# Reading a nanobody interface, replacement by replacement

The target, 4a-hydroxytetrahydrobiopterin dehydratase from Paracoccus: MNRLTAQKASAGVAQLDGWKVKDDTIMRRIKTRDFAEALRIANLAGEVAEQRNHHPEIRLGWGFCRITFTTHDAGGLTQADLDAAAALDAALAGG

The starting binder, a nanobody: QVQLQESGGGLVQAGGSLRLSCAASGTLVSDLTVGWYRQAPGKERELVAGITTRGVTVYADSVKSRFTISRDNAKNTVYLQMNSLKPEDTAVYYCAAYDRDDVSYNYWGQGTQVTVSS

Predicted structure:
């Protein structure tokens, strides 16, 4: 799994809704109506992570869920991070 | 009022093909991230394919290379082309969506039955 250049990472993230590059990660902060919704989104992210064997860092509270992907073994972003972000976005359709 | 309506299901022999449609009304499909889900009797609902507002597609491993999701903005419709169908693809297929501006609310269609005979 090859680390993406900054240019390739930025181009890939531009194709995703609501994700941005921050240092060597990509992150999306999802605004939610309450804590229960934030927890539901975190659980969806967990399910995606297990299916793809590629796990994010998740931070949530009342009104938000923030999901961050990076590839630690590569020391930065890889295509696996972009693919996992897209998979999570698709999973949100079914809530 | 946003509504999603599936069509295109039916009975097909193994190895055959079907094309499912998810027609949206009350909003533009270009504003939606859309997923196709399926649920077989006694099983949990699973995501089989999704397409983001920017056209990025995602597939479950079980359908990869056999299914193709696409969007036609002029017809306000998302499609699921299902090729090389197997009996294990038998399920009720649902489209579901959320608007990029309101991830808190999901829209669901009523479902369309796909039955693959051996």
């Amino acid at each position: 799994m090859n680390r993406l250049t900054a240019q390739k990472a930025s181009a890939g993230v531009a194709q995703l809704d609501g994700w941005k590059v921050k240092d060597d990660t990509i992150m999306r902060r999802i605004k939610t109506r309450d804590f229960a919704e934030a927890l539901r989104i975190a659980n969806l992210a967990g399910e995606v992570a297990e299916q793809r064997n590629h796990h994010p860092e998740i931070r949530l509270g009342w009104g938000f869920c923030r999901i961050t992907f990076t590839t630690h073994d590569a020391g930065g972003l890889t295509q696996a991070d972009l693919d996992a972000a897209a998979a999570l976005d698709a999973a949100l359709a079914g809530g | 009022q946003v509504q999603l309506q599936e069509s295109g299901g039916g009975l097909v022999q193994a190895g055959g093909s079907l094309r499912l449609s998810c027609a949206a009304s009350g909003t533009l499909v270009s504003d939606l991230t859309v997923g196709w889900y399926r649920q077989a009797p006694g099983k949990e609902r699973e995501l089989v394919a999704g397409i983001t507002t920017r056209g990025v597609t995602v597939y479950a491993d079980s359908v990869k290379s056999r299914f193709t999701i696409s969007r036609d903005n002029a017809k306000n419709t998302v499609y699921l082309q299902m090729n090389s169908l197997k009996p294990e693809d038998t399920a009720v297929y649902y489209c579901a969506a959320y608007d990029r501006d309101d991830v808190s609310y999901n829209y669901w269609g009523q479902g369309t039955q796909v039955t693959v005979s051996s």

The target site includes a helix running from Ala86 to Gly94, a stretch from Ala14 to Asp17, and a strand and loop from Arg28 to Arg33, followed by helical Glu37, Arg40 and Ile41. The binder meets it with its CDR loops and part of its framework. Numbering is sequential along each chain, not an antibody scheme.

All structures and outcomes here are model predictions, untested by experiment.

## Trial 1: T33V and N106S

Binder Thr33, in CDR1, grazes target Asp17, Asp89, Ala90 and Ala93. Asn106, in CDR3, hydrogen-bonds to the target backbone at Leu92 and Ala93. Do T33V and N106S leave binding unchanged?

Result: Yes, predicted binding is about the same. Ser106 keeps the bond to Ala93, and Val33 remains marginal. Binder Tyr98 gains a bond to target Asp89's backbone, perhaps offsetting the lost one. The starting sequence remains the working design.

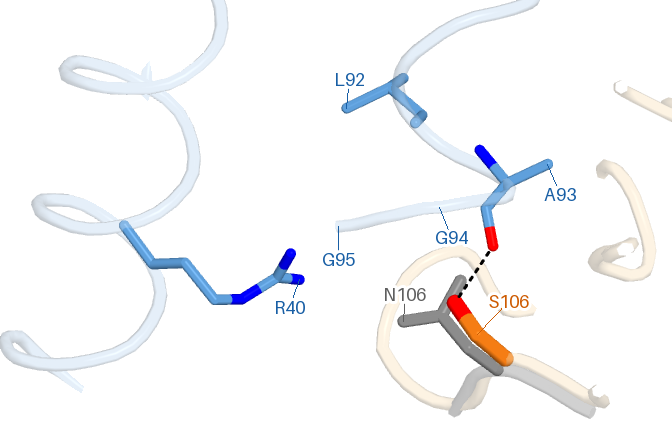
N106S near target Arg40, Leu92 and Ala93, with the old side chain gray, the new one orange and target residues blue. Dashes in these pictures mark polar contacts in a single prediction; the text goes by what most predictions agree on, which may be fewer bonds.

## Trial 2: G50N and T53N

In CDR2, binder Gly50 brushes target Ala90, and Thr53 hydrogen-bonds to target Asp17. Do G50N and T53N leave binding intact?

Result: No, predicted binding is badly impaired, and both are dropped. The model cannot place the binder reliably. Asparagine may crowd the helix at 50 or misalign the bond at 53.

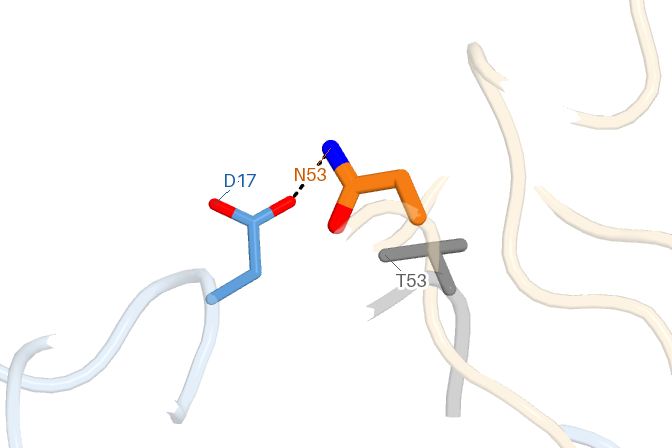
T53N beside target Asp17.

## Trial 3: V34S

Binder Val34, in CDR1, has only slight contact with target Ala93. Is V34S bad news for binding?

Result: Yes, predicted binding suffers greatly, with no dependable complex, so valine stays. So slight a contact does not explain this; valine may instead support the nanobody's own core.

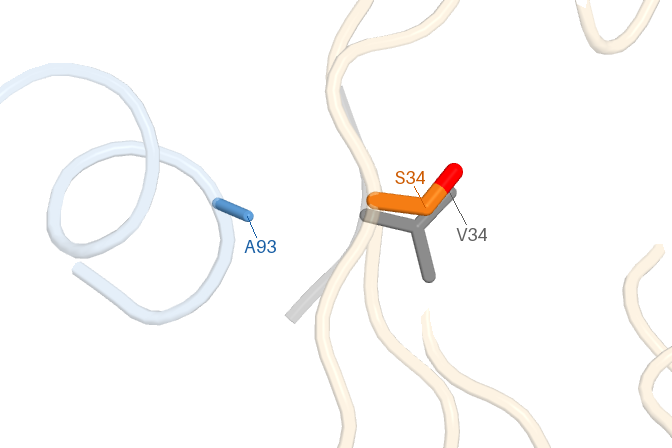
V34S beside target Ala93.

## Trial 4: N106R

Binder Asn106 bonds to the target backbone at Leu92 and Ala93. In the model, does N106R tighten or loosen the complex?

Result: It tightens the modelled complex, and this becomes the working design. Arg106 gives up those bonds for a salt bridge with target Glu37, and lies against Arg40 and Ala93. Reaching the acid apparently outweighs any repulsion from Arg40. Binder Tyr98 and Tyr105 also gain hydrogen bonds, to the target's Asp89 backbone and Arg33 respectively.

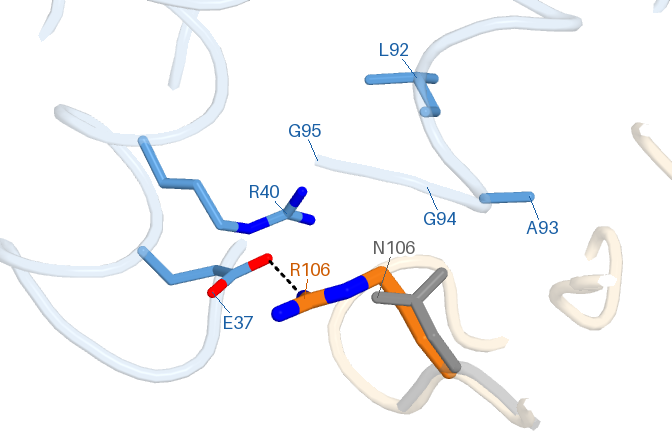
N106R among target Glu37, Arg40, Leu92 and Ala93.

## Trial 5: V56A and R106K

Binder Val56, in CDR2, rests against target Gln15, while Arg106 pairs with target Glu37. What effect do V56A and R106K have on affinity?

Result: Predicted affinity falls sharply, and neither is kept. No trustworthy arrangement emerges. Lysine preserves the charge but may miss Glu37, although this pair cannot show which replacement is responsible.

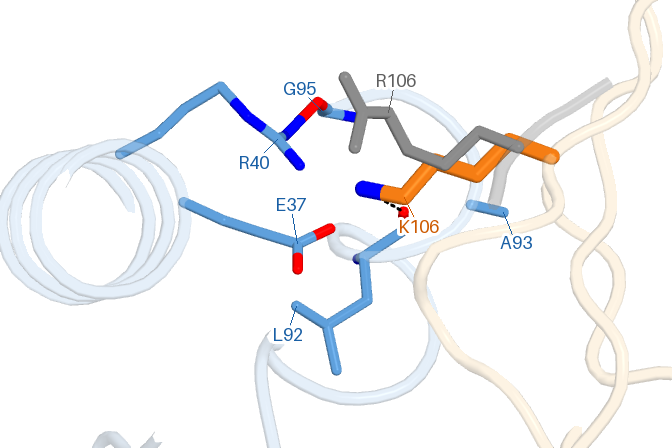
R106K near target Glu37, Arg40 and Ala93.

## Trial 6: T52K and R106P

Binder Thr52, in CDR2, skims target Gln15 and Asp89; Arg106 holds the salt bridge to Glu37. Following T52K and R106P, how does the binder compare with the working design?

Result: It is predicted to bind far worse and is discarded. Its position is uncertain. Proline cannot form a salt bridge and restricts the backbone, while lysine may be too long for position 52.

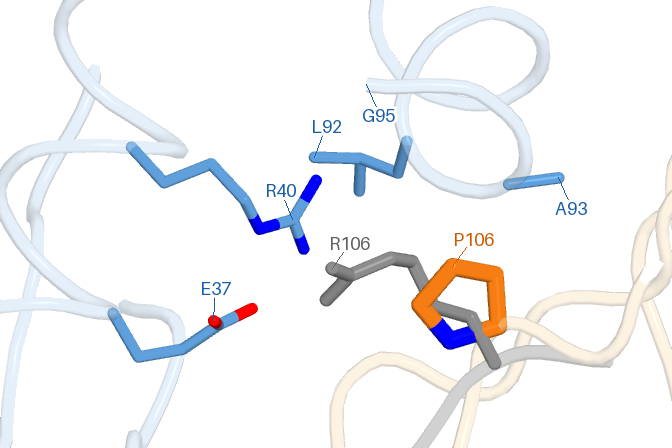
R106P overlaid on the earlier design's pose, near target Glu37, Arg40 and Ala93.

## Trial 7: A97E and Y105K

In CDR3, binder Ala97 lightly touches target Ala93, and Tyr105 leans on and hydrogen-bonds to target Arg33. Do A97E and Y105K leave binding unchanged?

Result: No, predicted binding drops steeply, and both are rejected. The model finds no convincing fit. Glutamate may put a charge in cramped surroundings, and lysine could be repelled by Arg33.

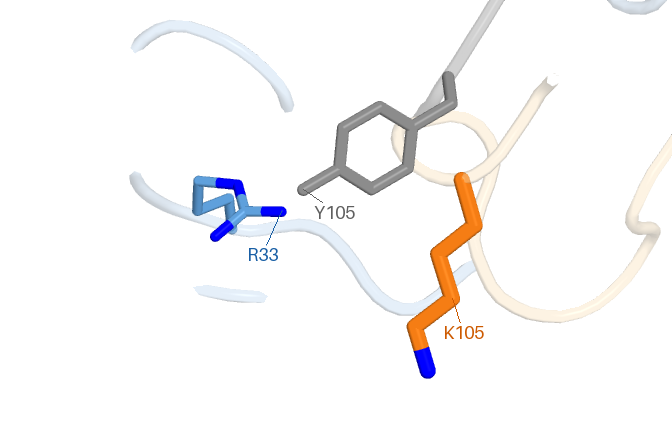
Y105K beside target Arg33.

## Trial 8: R100P and S104N

In CDR3, binder Arg100 forms a salt bridge with target Asp17. Ser104 bonds to target Arg33's backbone and contacts Arg33 and Glu37. Do R100P and S104N leave binding intact?

Result: Yes, and predicted binding improves, so both enter the working design. Pro100 still touches Asp17, and its backbone bonds to target Arg28. Asn104 fits against Thr32 and Arg33, adding a bond from its own backbone to Arg33, while binder Tyr105 loses its hold there. A stiffer, better-seated loop may repay the lost salt bridge, but the credit belongs to the pair.

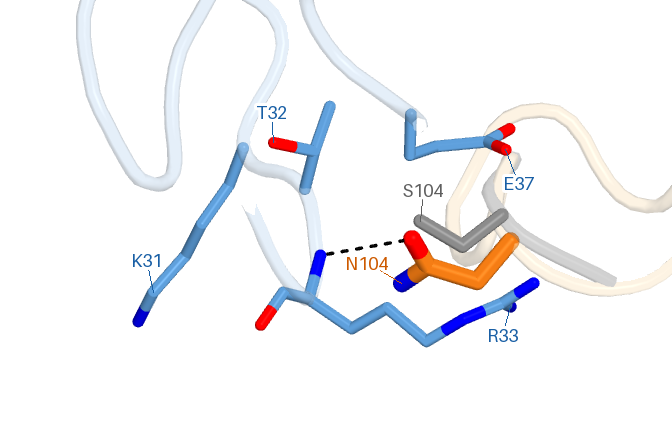
S104N beside target Thr32, Arg33 and Glu37.

## Trial 9: V58A and N104S

Binder Val58, in CDR2, covers target Ala86, Ala87 and Ala90. Asn104 contacts target Thr32 and bonds to Arg33. Are V58A and N104S bad news for binding?

Result: Yes, predicted binding suffers heavily, and neither stays. Ala58 no longer reaches Ala90, and Ser104 only grazes Arg33 and Glu37. Shorter side chains seem to weaken two separate patches, in unknown proportions.

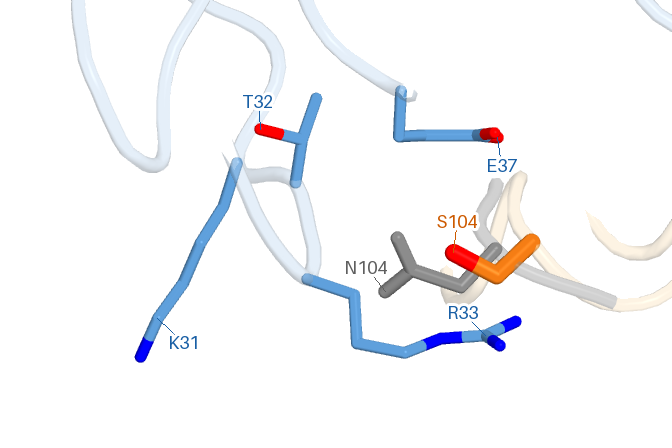
N104S beside target Thr32, Arg33 and Glu37.

## Trial 10: Y98R and V103S

In CDR3, binder Tyr98 bonds to target Asp89's backbone and lies over Leu92 and Ala93. Val103 nestles against target Ile30 and Ile41. Do Y98R and V103S tighten or loosen the modelled complex?

Result: They loosen it greatly in the model and are dropped. No reliable placement is found. Charged and polar replacements probably suit these nonpolar surfaces poorly.

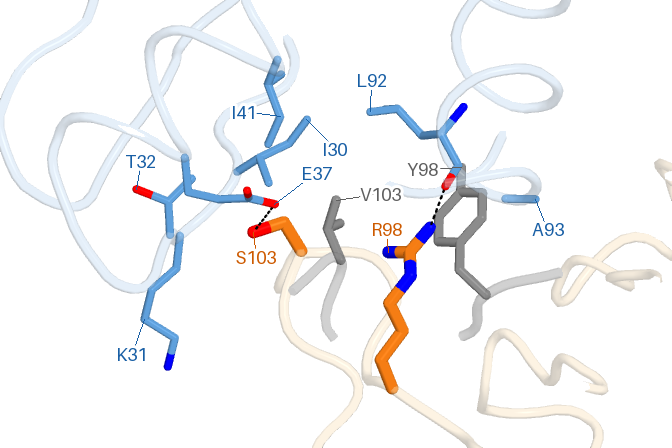
V103S and Y98R with target Ile30, Ile41, Leu92 and Ala93.

## Trial 11: A96H

Binder Ala96, at the base of CDR3, sits against target Ala93. What does A96H do to affinity?

Result: Predicted affinity decreases greatly, so alanine stays. The complex cannot be modelled with confidence. A histidine ring probably needs more room than this close approach to the helix allows.

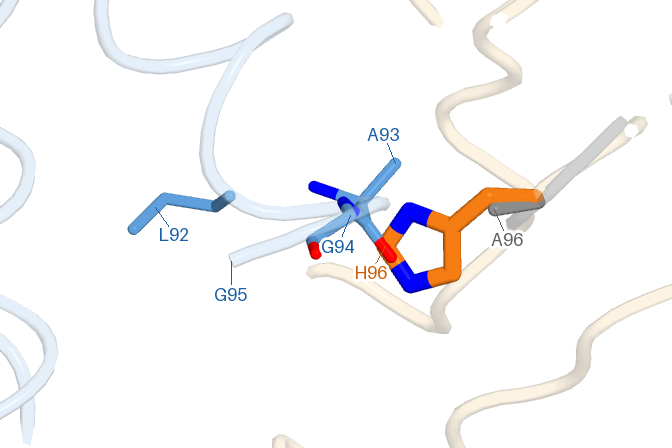
A96H overlaid on the earlier design's pose, near target Leu92, Ala93 and Gly94.

## Trial 12: R106K

Binder Arg106 pairs with target Glu37 and contacts Arg40 and Ala93. Following R106K alone, how does the binder compare with the working design?

Result: It is expected to bind far worse, so arginine stays. Lys106 settles against Leu92 and Ala93 without the salt bridge, and binder Asn104 loses the bond from its backbone to target Arg33. Positive charge alone seems insufficient: arginine's reach and broad hydrogen-bonding tip probably matter. This replacement could also account for trial 5.

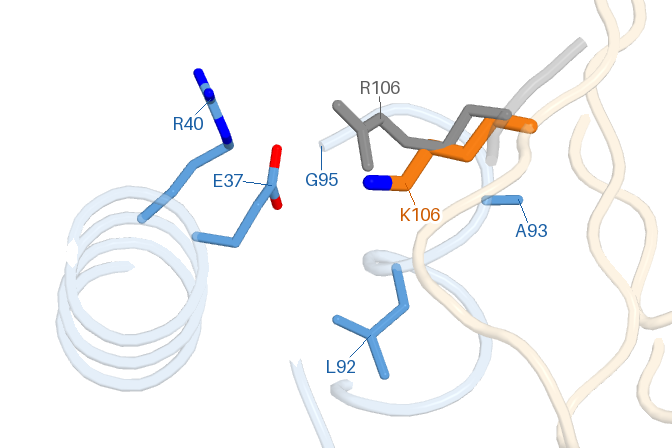
R106K among target Glu37, Arg40, Leu92 and Ala93.

## Trial 13: T33R and Y98W

Binder Thr33 lightly contacts target Asp17 and the helix around Ala90. Tyr98 bonds to target Asp89's backbone and covers Leu92 and Ala93. Do T33R and Y98W leave binding unchanged?

Result: No, computed binding goes far down, and both are discarded. No credible complex results. Either larger side chain could crowd the helix, and tryptophan lacks tyrosine's hydroxyl.

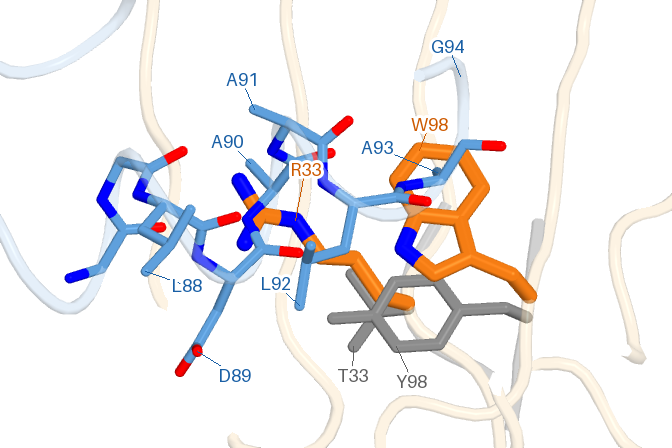
T33R and Y98W overlaid on the earlier design's pose, along target Ala86 to Gly94.

## Trial 14: P100N and R106I

Binder Pro100 touches target Asp17 and bonds through its backbone to Arg28; Arg106 pairs with target Glu37. Do P100N and R106I leave binding intact?

Result: No, predicted binding is severely impaired, and neither is adopted. Asn100 keeps those contacts and adds a hydrogen bond to Asp17, but Ile106 retains only Ala93. The missing salt bridge is the likely cost, though losing proline's rigidity may contribute.

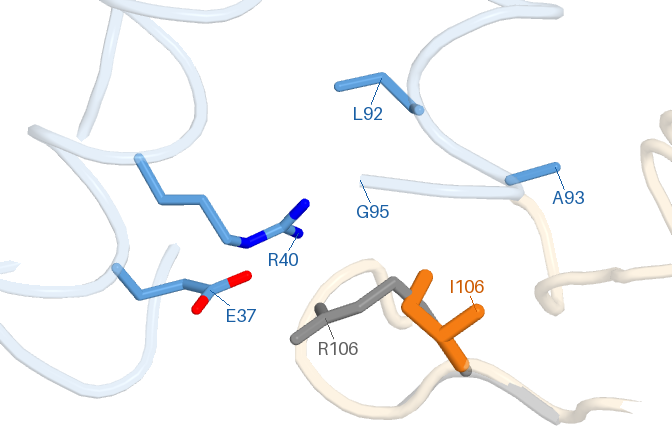
R106I near target Glu37, Arg40 and Ala93.

## Trial 15: N104D and R106Q

Binder Asn104 lies along target Thr32 and Arg33, and Arg106 reaches target Glu37. Are N104D and R106Q bad news for binding?

Result: Yes, predicted binding is far weaker, and both are set aside. Asp104 preserves asparagine's contacts but brings negative charge near Glu37, while Gln106 contacts just Ala93. Together they appear to trade attraction to Glu37 for repulsion.

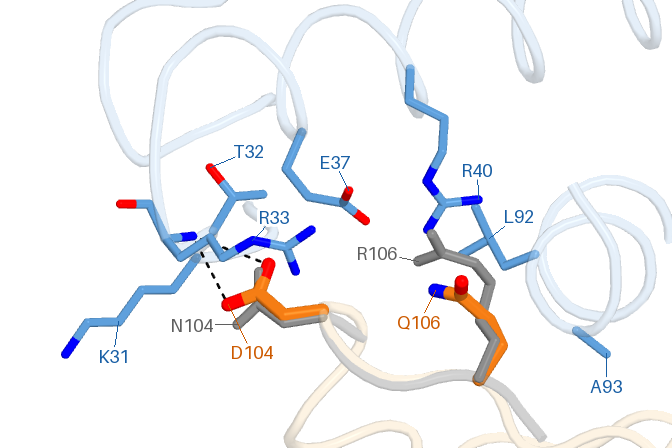
N104D and R106Q with target Thr32, Arg33, Glu37 and Ala93.

## Trial 16: R54Q and V58L

In CDR2, binder Arg54 bonds to target Ala14's backbone and rests on Gln15. Val58 covers target Ala86, Ala87 and Ala90. Do R54Q and V58L tighten or loosen the modelled complex?

Result: They loosen it markedly in the model, so neither is kept. The binder's placement is unreliable. Leucine may fit the flat alanine patch poorly, but glutamine's share cannot be separated.

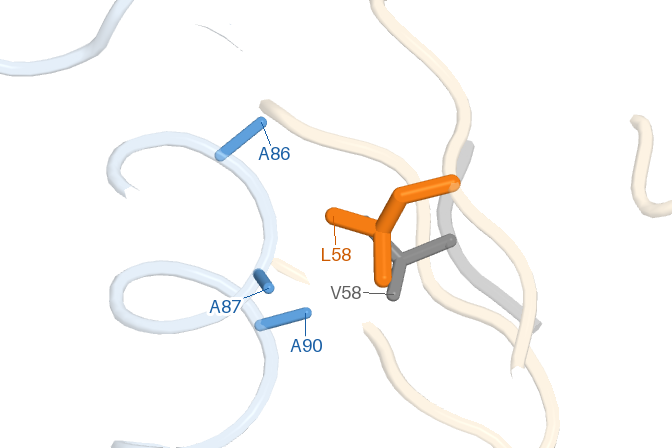
V58L facing target Ala86, Ala87 and Ala90.

## Trial 17: R54G and V56A

Binder Arg54 bonds to target Ala14's backbone, and both it and Val56 lean on target Gln15. How do R54G and V56A affect affinity?

Result: Predicted affinity increases, and both join the working design. Gly54 makes only faint contacts, but Ala56 still touches Gln15 and gains a backbone-to-backbone bond with it. Binder Thr52 now bonds to Gln15's backbone and contacts target Asp17 and Asp89, although Asn104 loses the bond from its backbone to target Arg33. Together, the smaller residues probably let CDR2 settle closer.

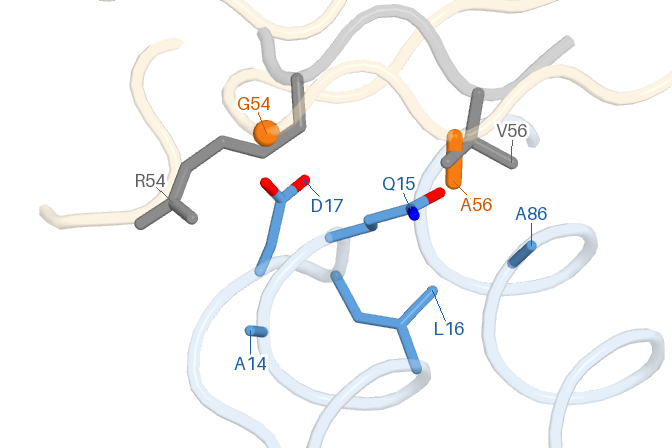
R54G and V56A beside target Ala14, Gln15 and Asp17.

## The resulting design

The best design carries R54G, V56A, R100P, S104N and N106R. It is predicted to bind far better than the start, with a confidently modelled interface.

Its sequence: QVQLQESGGGLVQAGGSLRLSCAASGTLVSDLTVGWYRQAPGKERELVAGITTGGATVYADSVKSRFTISRDNAKNTVYLQMNSLKPEDTAVYYCAAYDPDDVNYRYWGQGTQVTVSS

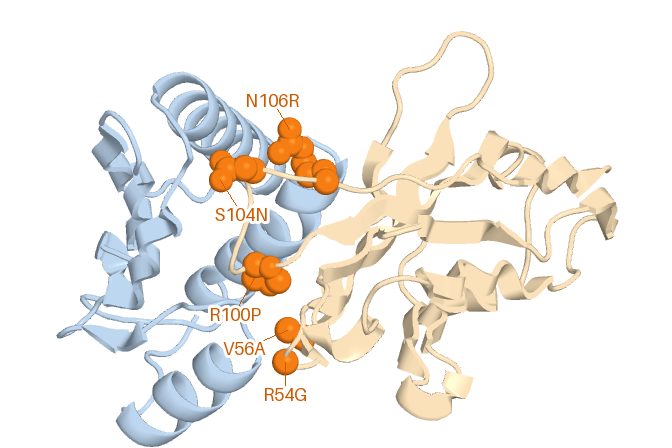
The whole final complex, with the target pale blue, the binder pale orange and side chains that differ from the start as orange spheres.

## What this target wants

Along the target's alanine-rich helix, the predictions favor a close, largely nonpolar fit from binder Val58, Ala96 and Tyr98, supported by framework Tyr37, Leu47 and Trp108. Both tyrosines also bond to the helix backbone. Binder Val103 supplies a nonpolar partner for target Ile30.

At target Glu37, they favor arginine at binder position 106, despite neighboring target Arg40. Binder Pro100 and neutral, polar Asn104 are favored as a pair, meeting target Arg28, Thr32 and Arg33. Near target Gln15 and Asp17, they favor small binder residues, Gly54 with Ala56, alongside hydrogen bonds from Thr33, Thr52 and Thr53.

On the binder, the clearest things to avoid are lysine at 106, a bulky ring at 96 and serine at 34. Paired trials also caution, less directly, against acid at 104, resizing Val58, and replacing Tyr98 or Val103.